The starting design is a 64-residue minibinder modelled against an adenylate cyclase from Planctomycetia, possibly just one domain of the enzyme. Nothing here comes from an assay: structures and binding effects alike are computed.

Target: MSASSSSSDFVSSAEPSCNIELKARIASLDSARETAQGVADERLPDQHQIDTYFRCESGRLKLREIVGERAELIAYERPDQKSAKTSRYYVVPVDSPQRLKEALTMTLGVRGIVDKRREIYLHKNVRIHLDRVSQLGTFLEFEAVLGKGYDEATSAEFVRELRSRFAIEDPDLIDHSYGDMLAKDGRAASR

Starting design: RRRRRRTIEELLAAIANAGDGPIGEFMVEALEELMRDADGDPDAEILLRILLERMLRAIRRRRR

Predicted structure:
Amino acid sequence: MSASSSSSDFVSSAEPSCNIELKARIASLDSARETAQGVADERLPDQHQIDTYFRCESGRLKLREIVGERAELIAYERPDQKSAKTSRYYVVPVDSPQRLKEALTMTLGVRGIVDKRREIYLHKNVRIHLDRVSQLGTFLEFEAVLGKGYDEATSAEFVRELRSRFAIEDPDLIDHSYGDMLAKDGRAASR
Amino acid sequence: RRRRRRTIEELLAAIANAGDGPIGEFMVEALEELMRDADGDPDAEILLRILLERMLRAIRRRRR
Repeated sequence: MSASSSSSDFVSSAEPSCNIELKARIASLDSARETAQGVADERLPDQHQIDTYFRCESGRLKLREIVGERAELIAYERPDQKSAKTSRYYVVPVDSPQRLKEALTMTLGVRGIVDKRREIYLHKNVRIHLDRVSQLGTFLEFEAVLGKGYDEATSAEFVRELRSRFAIEDPDLIDHSYGDMLAKDGRAASR
Repeated sequence: RRRRRRTIEELLAAIANAGDGPIGEFMVEALEELMRDADGDPDAEILLRILLERMLRAIRRRRR
């Protein structure tokens, strides 16, 4: 019974999600994993994610295929604030992603495809992601999910504490998505 | 100033009309599948509206 409800993150999220996010390049996935294991309340199964980013004039729109599991359409609304890394996004399950991917490709165009292997650890309301991203390298991400008793101030404090535990310095921080990073690399390859 | 948002149905019809024949039909079919997957979720309806408006603008720009 509990196995059939393992998609609890989708069932519990009927409203738009707001996250506090921090992303950083890391030198050693093994060291980060050791730290994650030391702070985690829980470890979720690893995922192989293929994210297709579509061209958008504002915000971000991507189709995430979690290989062998499910697909989701994810849309970000970017607030006009620059000092906080709070983002609002919408997630919609997609049962037949191939048709949708083709329709969005034909209308919007593809900006980039991010192929990654993600390890997932939970600490309070924060998802700790250890990412091995094809063509880009290895990264750490914190995503604090706001709501259900977790406000922005408390969540920012958790993220700051985790940053300290992982010894993330300012030069390690990344301001943009993996899709943006691939677009910069693809720019050098485009003729 | 009163702003009337297009319904999802109106946006789908506009996409079908702006798309050329088979392409328009294919897009509507794909979007209807997404709508069925998202049925009853109010956050999904917001995303769908945003998506449909972006698709319609993109199709119209290509026409130029």

The binder lays its second and third helices on the target. From helix 2, Phe26, Met27 and Ala30 rest on the target helix spanning Arg99 to Leu108, while Leu34 meets target Val92 and Leu100. From helix 3, Ile46 and Leu47 cover the target's strands around Tyr90, and Leu51 and Met55 meet target Leu104. Each round alters the incumbent, the best design so far.

## Round 1

Q: What do E29M and E33F do on binder helix 2?

A: The pair is predicted to be deleterious. Glu29 has a salt bridge to target Arg99, which Glu33 grazes. Replacing both acids with hydrophobic residues may leave that arginine without a partner, but the variant has no reliable pose to confirm this.

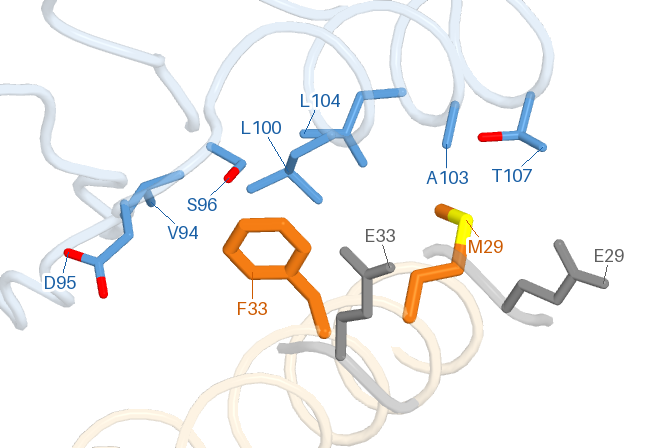
E29M and E33F near target Asp95, Ser96 and Leu100, with old side chains gray, new ones orange and target residues blue. Only one of the repeated predictions is pictured each time, with dashes for its possible hydrogen bonds; the discussion ignores those that don't recur across predictions.

## Round 2

Q: How do L51Y and R61N fare on helix 3?

A: The variant is a poorer predicted binder and cannot be placed confidently. Binder Leu51 lies against target Leu104, where tyrosine may be too bulky. Asparagine also cannot keep the salt bridge from binder Arg61 to target Glu57.

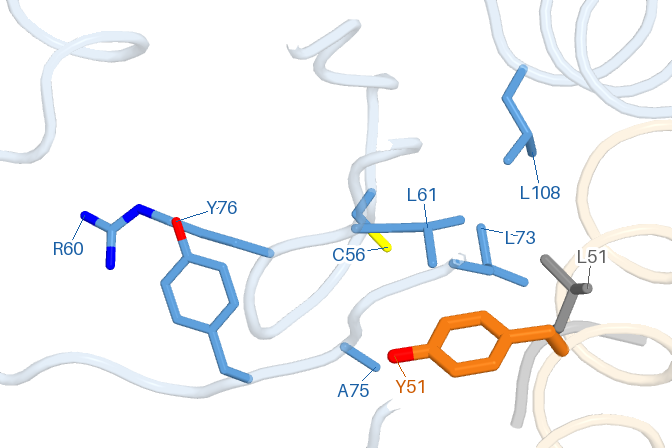
L51Y among target Leu61, Leu73 and Leu108.

## Round 3

Q: What follows from L34D, D41N, L47S and R61E?

A: Together they are expected to hurt, and the pose becomes uncertain. Two leucines facing hydrophobic target residues, including Val92, turn polar, and an acid replaces the partner of target Glu57. Any of these could be costly. The binder's loop residue Asp41 only brushes target Ala14.

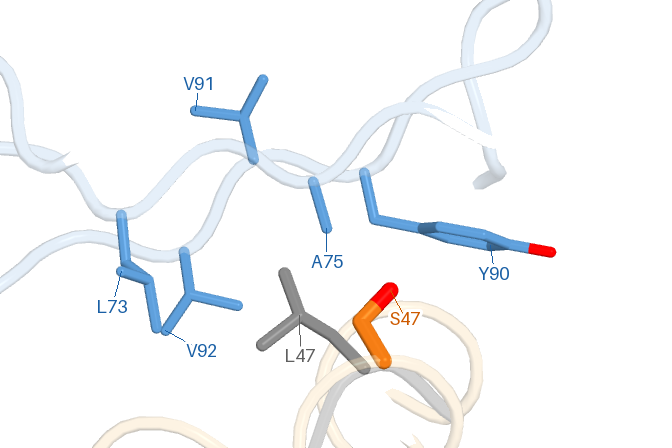
L47S, overlaid on the earlier pose, beside target Leu73, Tyr90 and Val92.

## Round 4

Q: And F26W with D37H, both on helix 2?

A: This variant scores below the incumbent, with no dependable pose. Binder Phe26 fits against target Arg99, Glu102, Ala103 and Met106, and Asp37 hydrogen-bonds to the backbone of target Asp95. Histidine removes a like-charge pairing there, but the larger rings may disturb either fit.

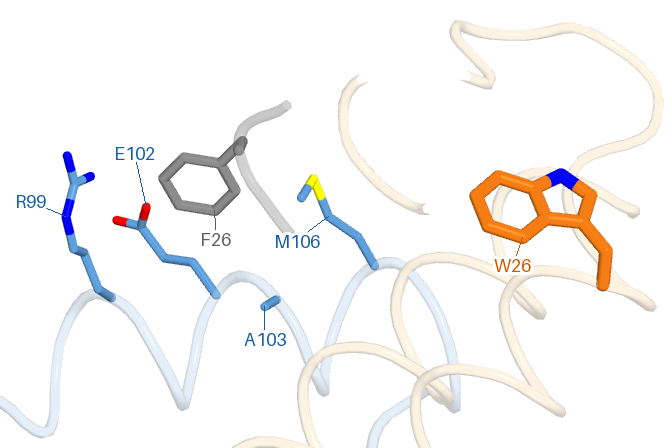
F26W, overlaid on the earlier pose, by target Arg99, Glu102, Ala103 and Met106.

## Round 5

Q: What happens with M27S and L51F?

A: They are predicted to be deleterious, and no convincing pose emerges. Serine offers target Thr107 less surface than binder Met27 does, while phenylalanine may crowd the space beside target Leu104, as tyrosine might in round 2.

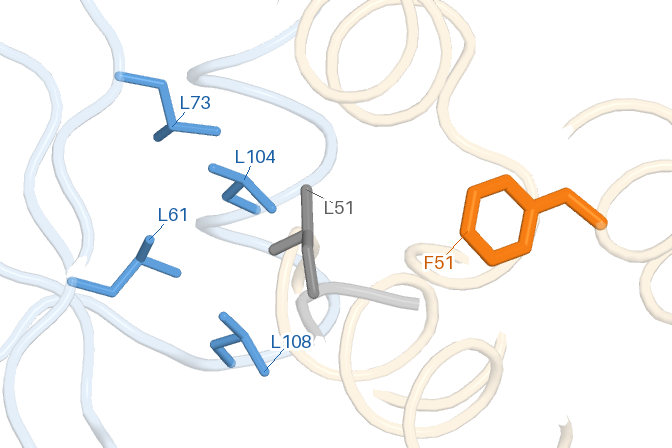
L51F, overlaid on the earlier pose, among target Leu61, Leu73, Leu104 and Leu108.

## Round 6

Q: How about D43T, R54E and I59L along helix 3?

A: This is a far better predicted binder and becomes the incumbent. Binder Thr43 trades aspartate's contacts with target Ala14, Glu15 and Pro16 for a hydrogen bond to the Ala14 backbone and packing on Tyr90. Like the arginine before it, binder Glu54 touches target Cys56, but it hydrogen-bonds to both Ser58 and the Glu57 backbone and reaches Leu108. Binder Leu59 keeps the contact with target Thr107.

A carboxylate is well suited to accepting hydrogen bonds from a loop, and losing Asp43 may ease repulsion from target Glu15. The three changes share the credit.

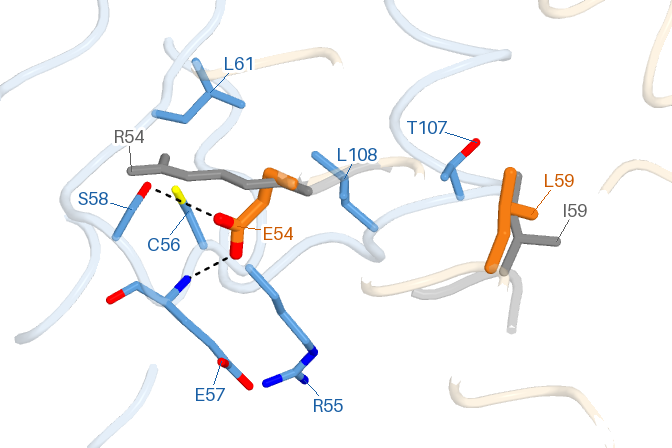
R54E and I59L with target Cys56, Glu57, Ser58, Thr107 and Leu108.

## Round 7

Q: What comes of enlarging two alanines, A30I and A44V?

A: The result scores below the incumbent. Binder Ile30 turns light contacts with target Arg99, Leu100 and Ala103 into firm ones, and Val44 does likewise at target Val92. However, binder Phe26 loses Arg99, so the extra bulk may be displacing an existing fit.

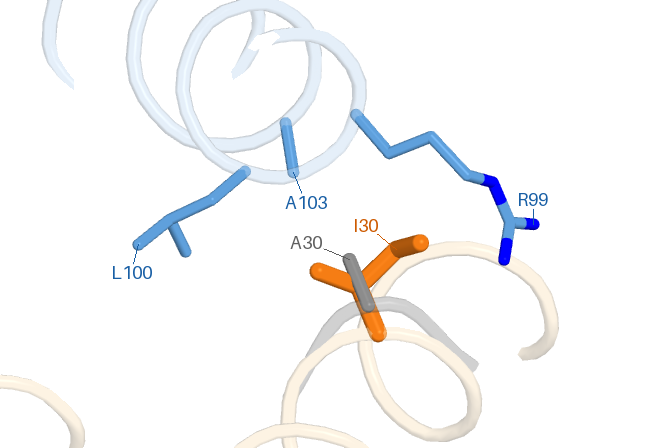
A30I against target Arg99, Leu100 and Ala103.

## Round 8

Q: Where do R6M, E29A, D39E and L51T lead?

A: The set is predicted to be beneficial and is carried forward. Binder positions 6 and 39 make no lasting target contact, and Ala29 gives up the salt bridge to target Arg99. Thr51 only skims target Leu61, Leu73 and Leu104, while binder Leu34 gains target Leu73 and Ala38 gains Val92. A smaller residue at 51 may let these neighbours settle closer, though its effect is not isolated.

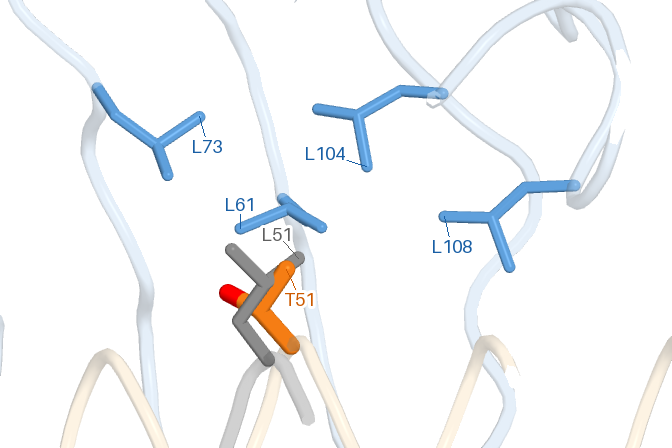
L51T facing target Leu61, Leu73, Leu104 and Leu108.

## Round 9

Q: What is the effect of L34I, A44V, I46N and T51N?

A: They are expected to hurt badly, leaving no trustworthy pose. Isoleucine alters the shape that binder Leu34 presents to target Leu73 and Leu100, and valine adds bulk near Val92. The asparagines put polar amides beside target Tyr90 and a cluster of leucines, probably a poor match.

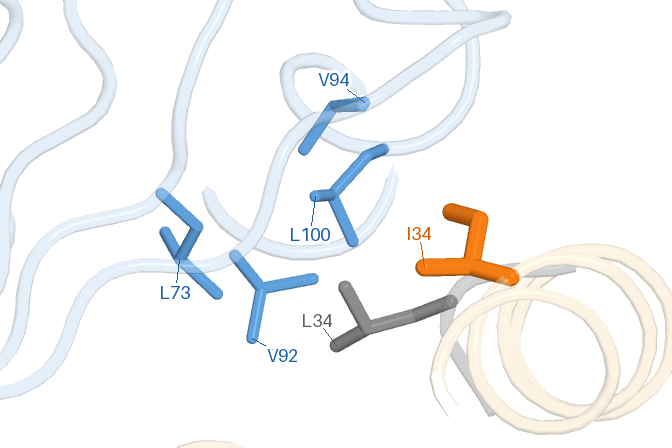
L34I, overlaid on the earlier pose, near target Leu73, Val92, Val94 and Leu100.

## Round 10

Q: What about L47M and E54G on helix 3?

A: The variant falls far below the incumbent in predicted binding, and its placement is unresolved. Binder Leu47 spans target Leu73 to Ala75 and Tyr90 to Val92, a surface that flexible methionine may fit less well. Glycine removes the side chain that bonds to the target's Ser58 loop and tends to destabilize helices.

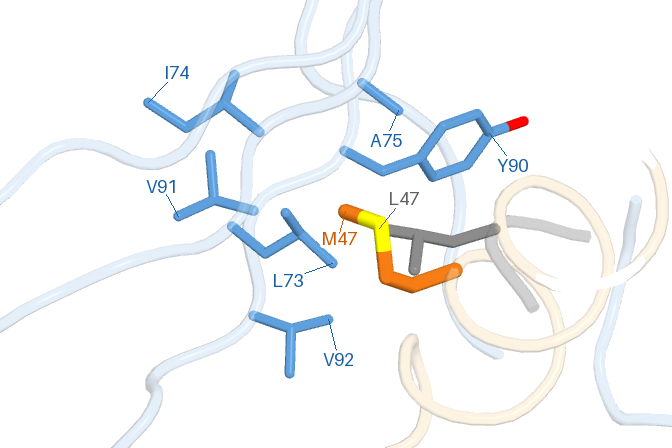
L47M over target Leu73 to Ala75 and Tyr90 to Val92.

## Round 11

Q: How does the design respond to F26N and D37Y?

A: It becomes a poorer predicted binder. Binder Tyr37 spreads along target Val92 to Asp95, keeping the backbone hydrogen bond and adding one to the Asp95 side chain. But Asn26 loses the phenylalanine's whole footprint, and binder Leu34 and Ala38 lose target Leu100 and Val92, respectively. These losses plausibly outweigh the gain.

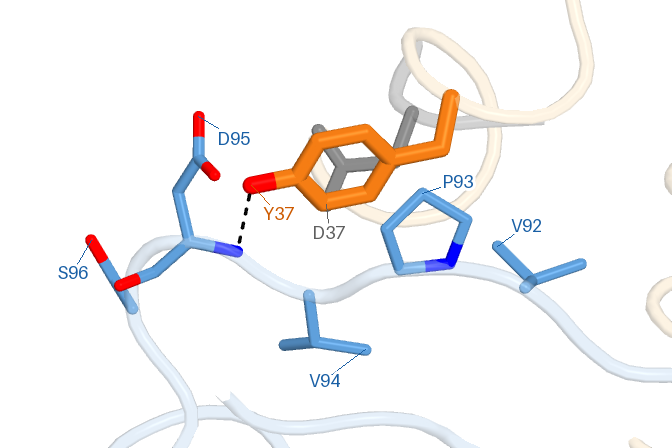
D37Y alongside target Val92 to Ser96.

## Round 12

Q: What do D37K and M55F bring?

A: They are predicted to be deleterious. Lysine might seem a natural partner for target Asp95, yet it bonds to the Pro93 backbone instead. Binder Phe55 keeps target Thr107 and Leu108 but misses Leu104, which methionine reaches. Binder Glu33 also loses a salt bridge to target Arg99 and approaches Asp95, suggesting a less favorable seating of helix 2.

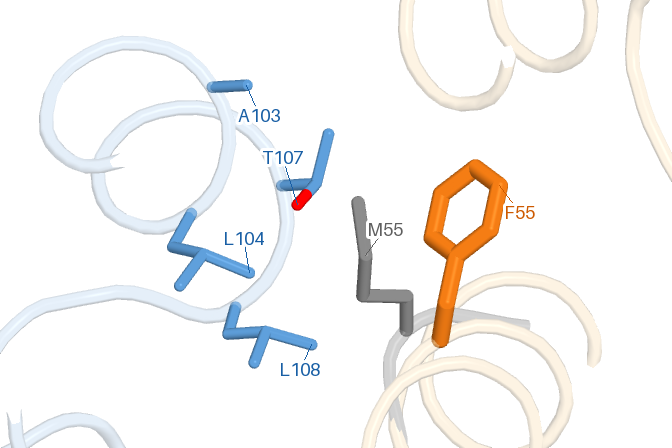
M55F beside target Ala103, Leu104, Thr107 and Leu108.

## Round 13

Q: And A16G in helix 1, with R64Q at the C-terminus?

A: The pair is expected to help and joins the incumbent. Neither binder position touches the target consistently, before or after, so contacts do not explain the gain.

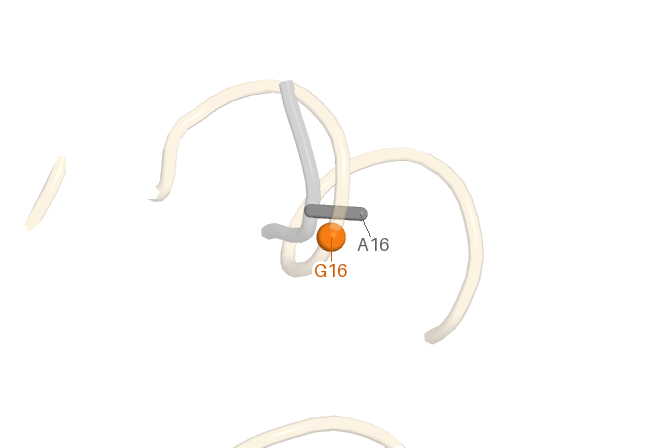
A16G, with no target residue near enough to draw.

## Round 14

Q: How do D41L, I46F, R57Q and L59F compare?

A: Their variant scores below the incumbent. Binder Phe46 and Phe59 keep their predecessors' partners, target Tyr90 and Thr107. Leu41 swaps a faint contact with target Val91 for faint ones with Ser12 and Pro93, and binder Gln57 loses a glancing touch on target Glu57. Some packing is gained elsewhere, so the contacts give no clear cause.

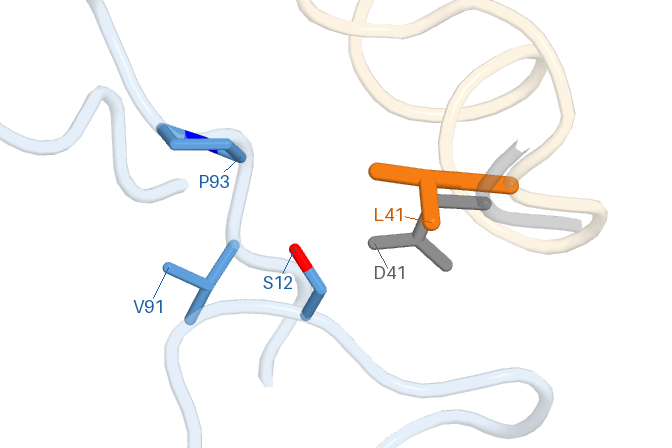
D41L near target Ser12, Val91 and Pro93.

## Round 15

Q: What results from F26Y, D37H, T43V and L47W?

A: A much poorer predicted binder. Binder Trp47 shifts toward target Tyr76 and Glu77, abandoning Leu73, Ile74, Val91 and Val92. Tyr26 hydrogen-bonds to target Glu102 but loses Ala103 and Met106. His37 bonds to the side chain of target Asp95 in place of its backbone, and Val43 loses target Glu15. The new polar bonds apparently cannot repay the lost hydrophobic fit.

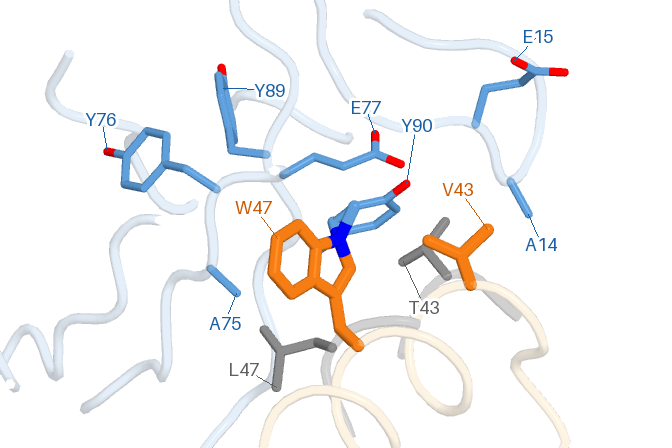
L47W and T43V with target Ala14, Glu15, Ala75, Glu77 and Tyr90.

## Round 16

Q: What do I23V, M35K and I46E do?

A: They are predicted to be strongly deleterious. Binder Val23 still meets target Met106, and position 35 stays clear of the target. Glu46 still lies on target Tyr90, while binder Thr43 loses target Ala14. A charge against that aromatic ring, near target Glu77, is a plausible cause, though not separately tested.

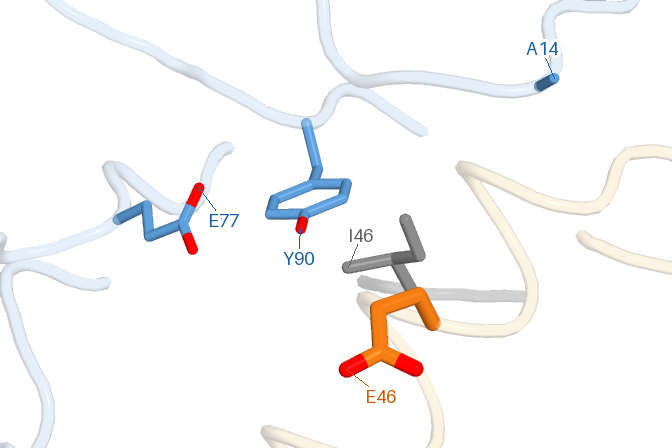
I46E near target Ala14, Glu77 and Tyr90.

## The resulting design

The best design is that of round 13, a far better predicted binder than the start, with a confidently modelled interface. It carries R6M, A16G, E29A, D39E, D43T, L51T, R54E, I59L and R64Q.

Final design: RRRRRMTIEELLAAIGNAGDGPIGEFMVAALEELMRDAEGDPTAEILLRITLEEMLRALRRRRQ

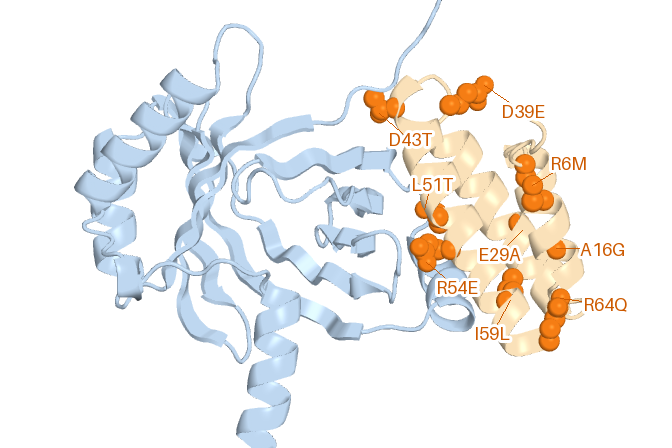
The final complex, with the target pale blue, the binder pale orange and side chains that differ from the start as orange spheres.

## What the target wants

Every round combines changes, so single-position preferences are inferences. The predictions favor a closely fitted hydrophobic core: binder Phe26 on the target helix from Arg99 to Met106, Leu34 on Leu73 and Leu100, Ile46 on Tyr90, Leu47 across both strands, and Met55 along Ala103, Leu104, Thr107 and Leu108. Small residues appear to suit binder positions 30, 44 and 51.

Around that core, they favor polar groups that reach the target's backbone: binder Glu54 at Glu57 and Ser58, Asp37 at Asp95 despite the like charge, and Arg62 at Met106 and Thr107. Binder Thr43 sits between target Ala14, Glu15 and Tyr90, while binder Glu33 and Arg61 form salt bridges with target Arg99 and Glu57.

The predictions disfavor variants with aromatic rings at binder positions 47, 51 or 55, polar replacements at 26, 34, 46 or 47, and added contacts that come at the expense of the existing fit.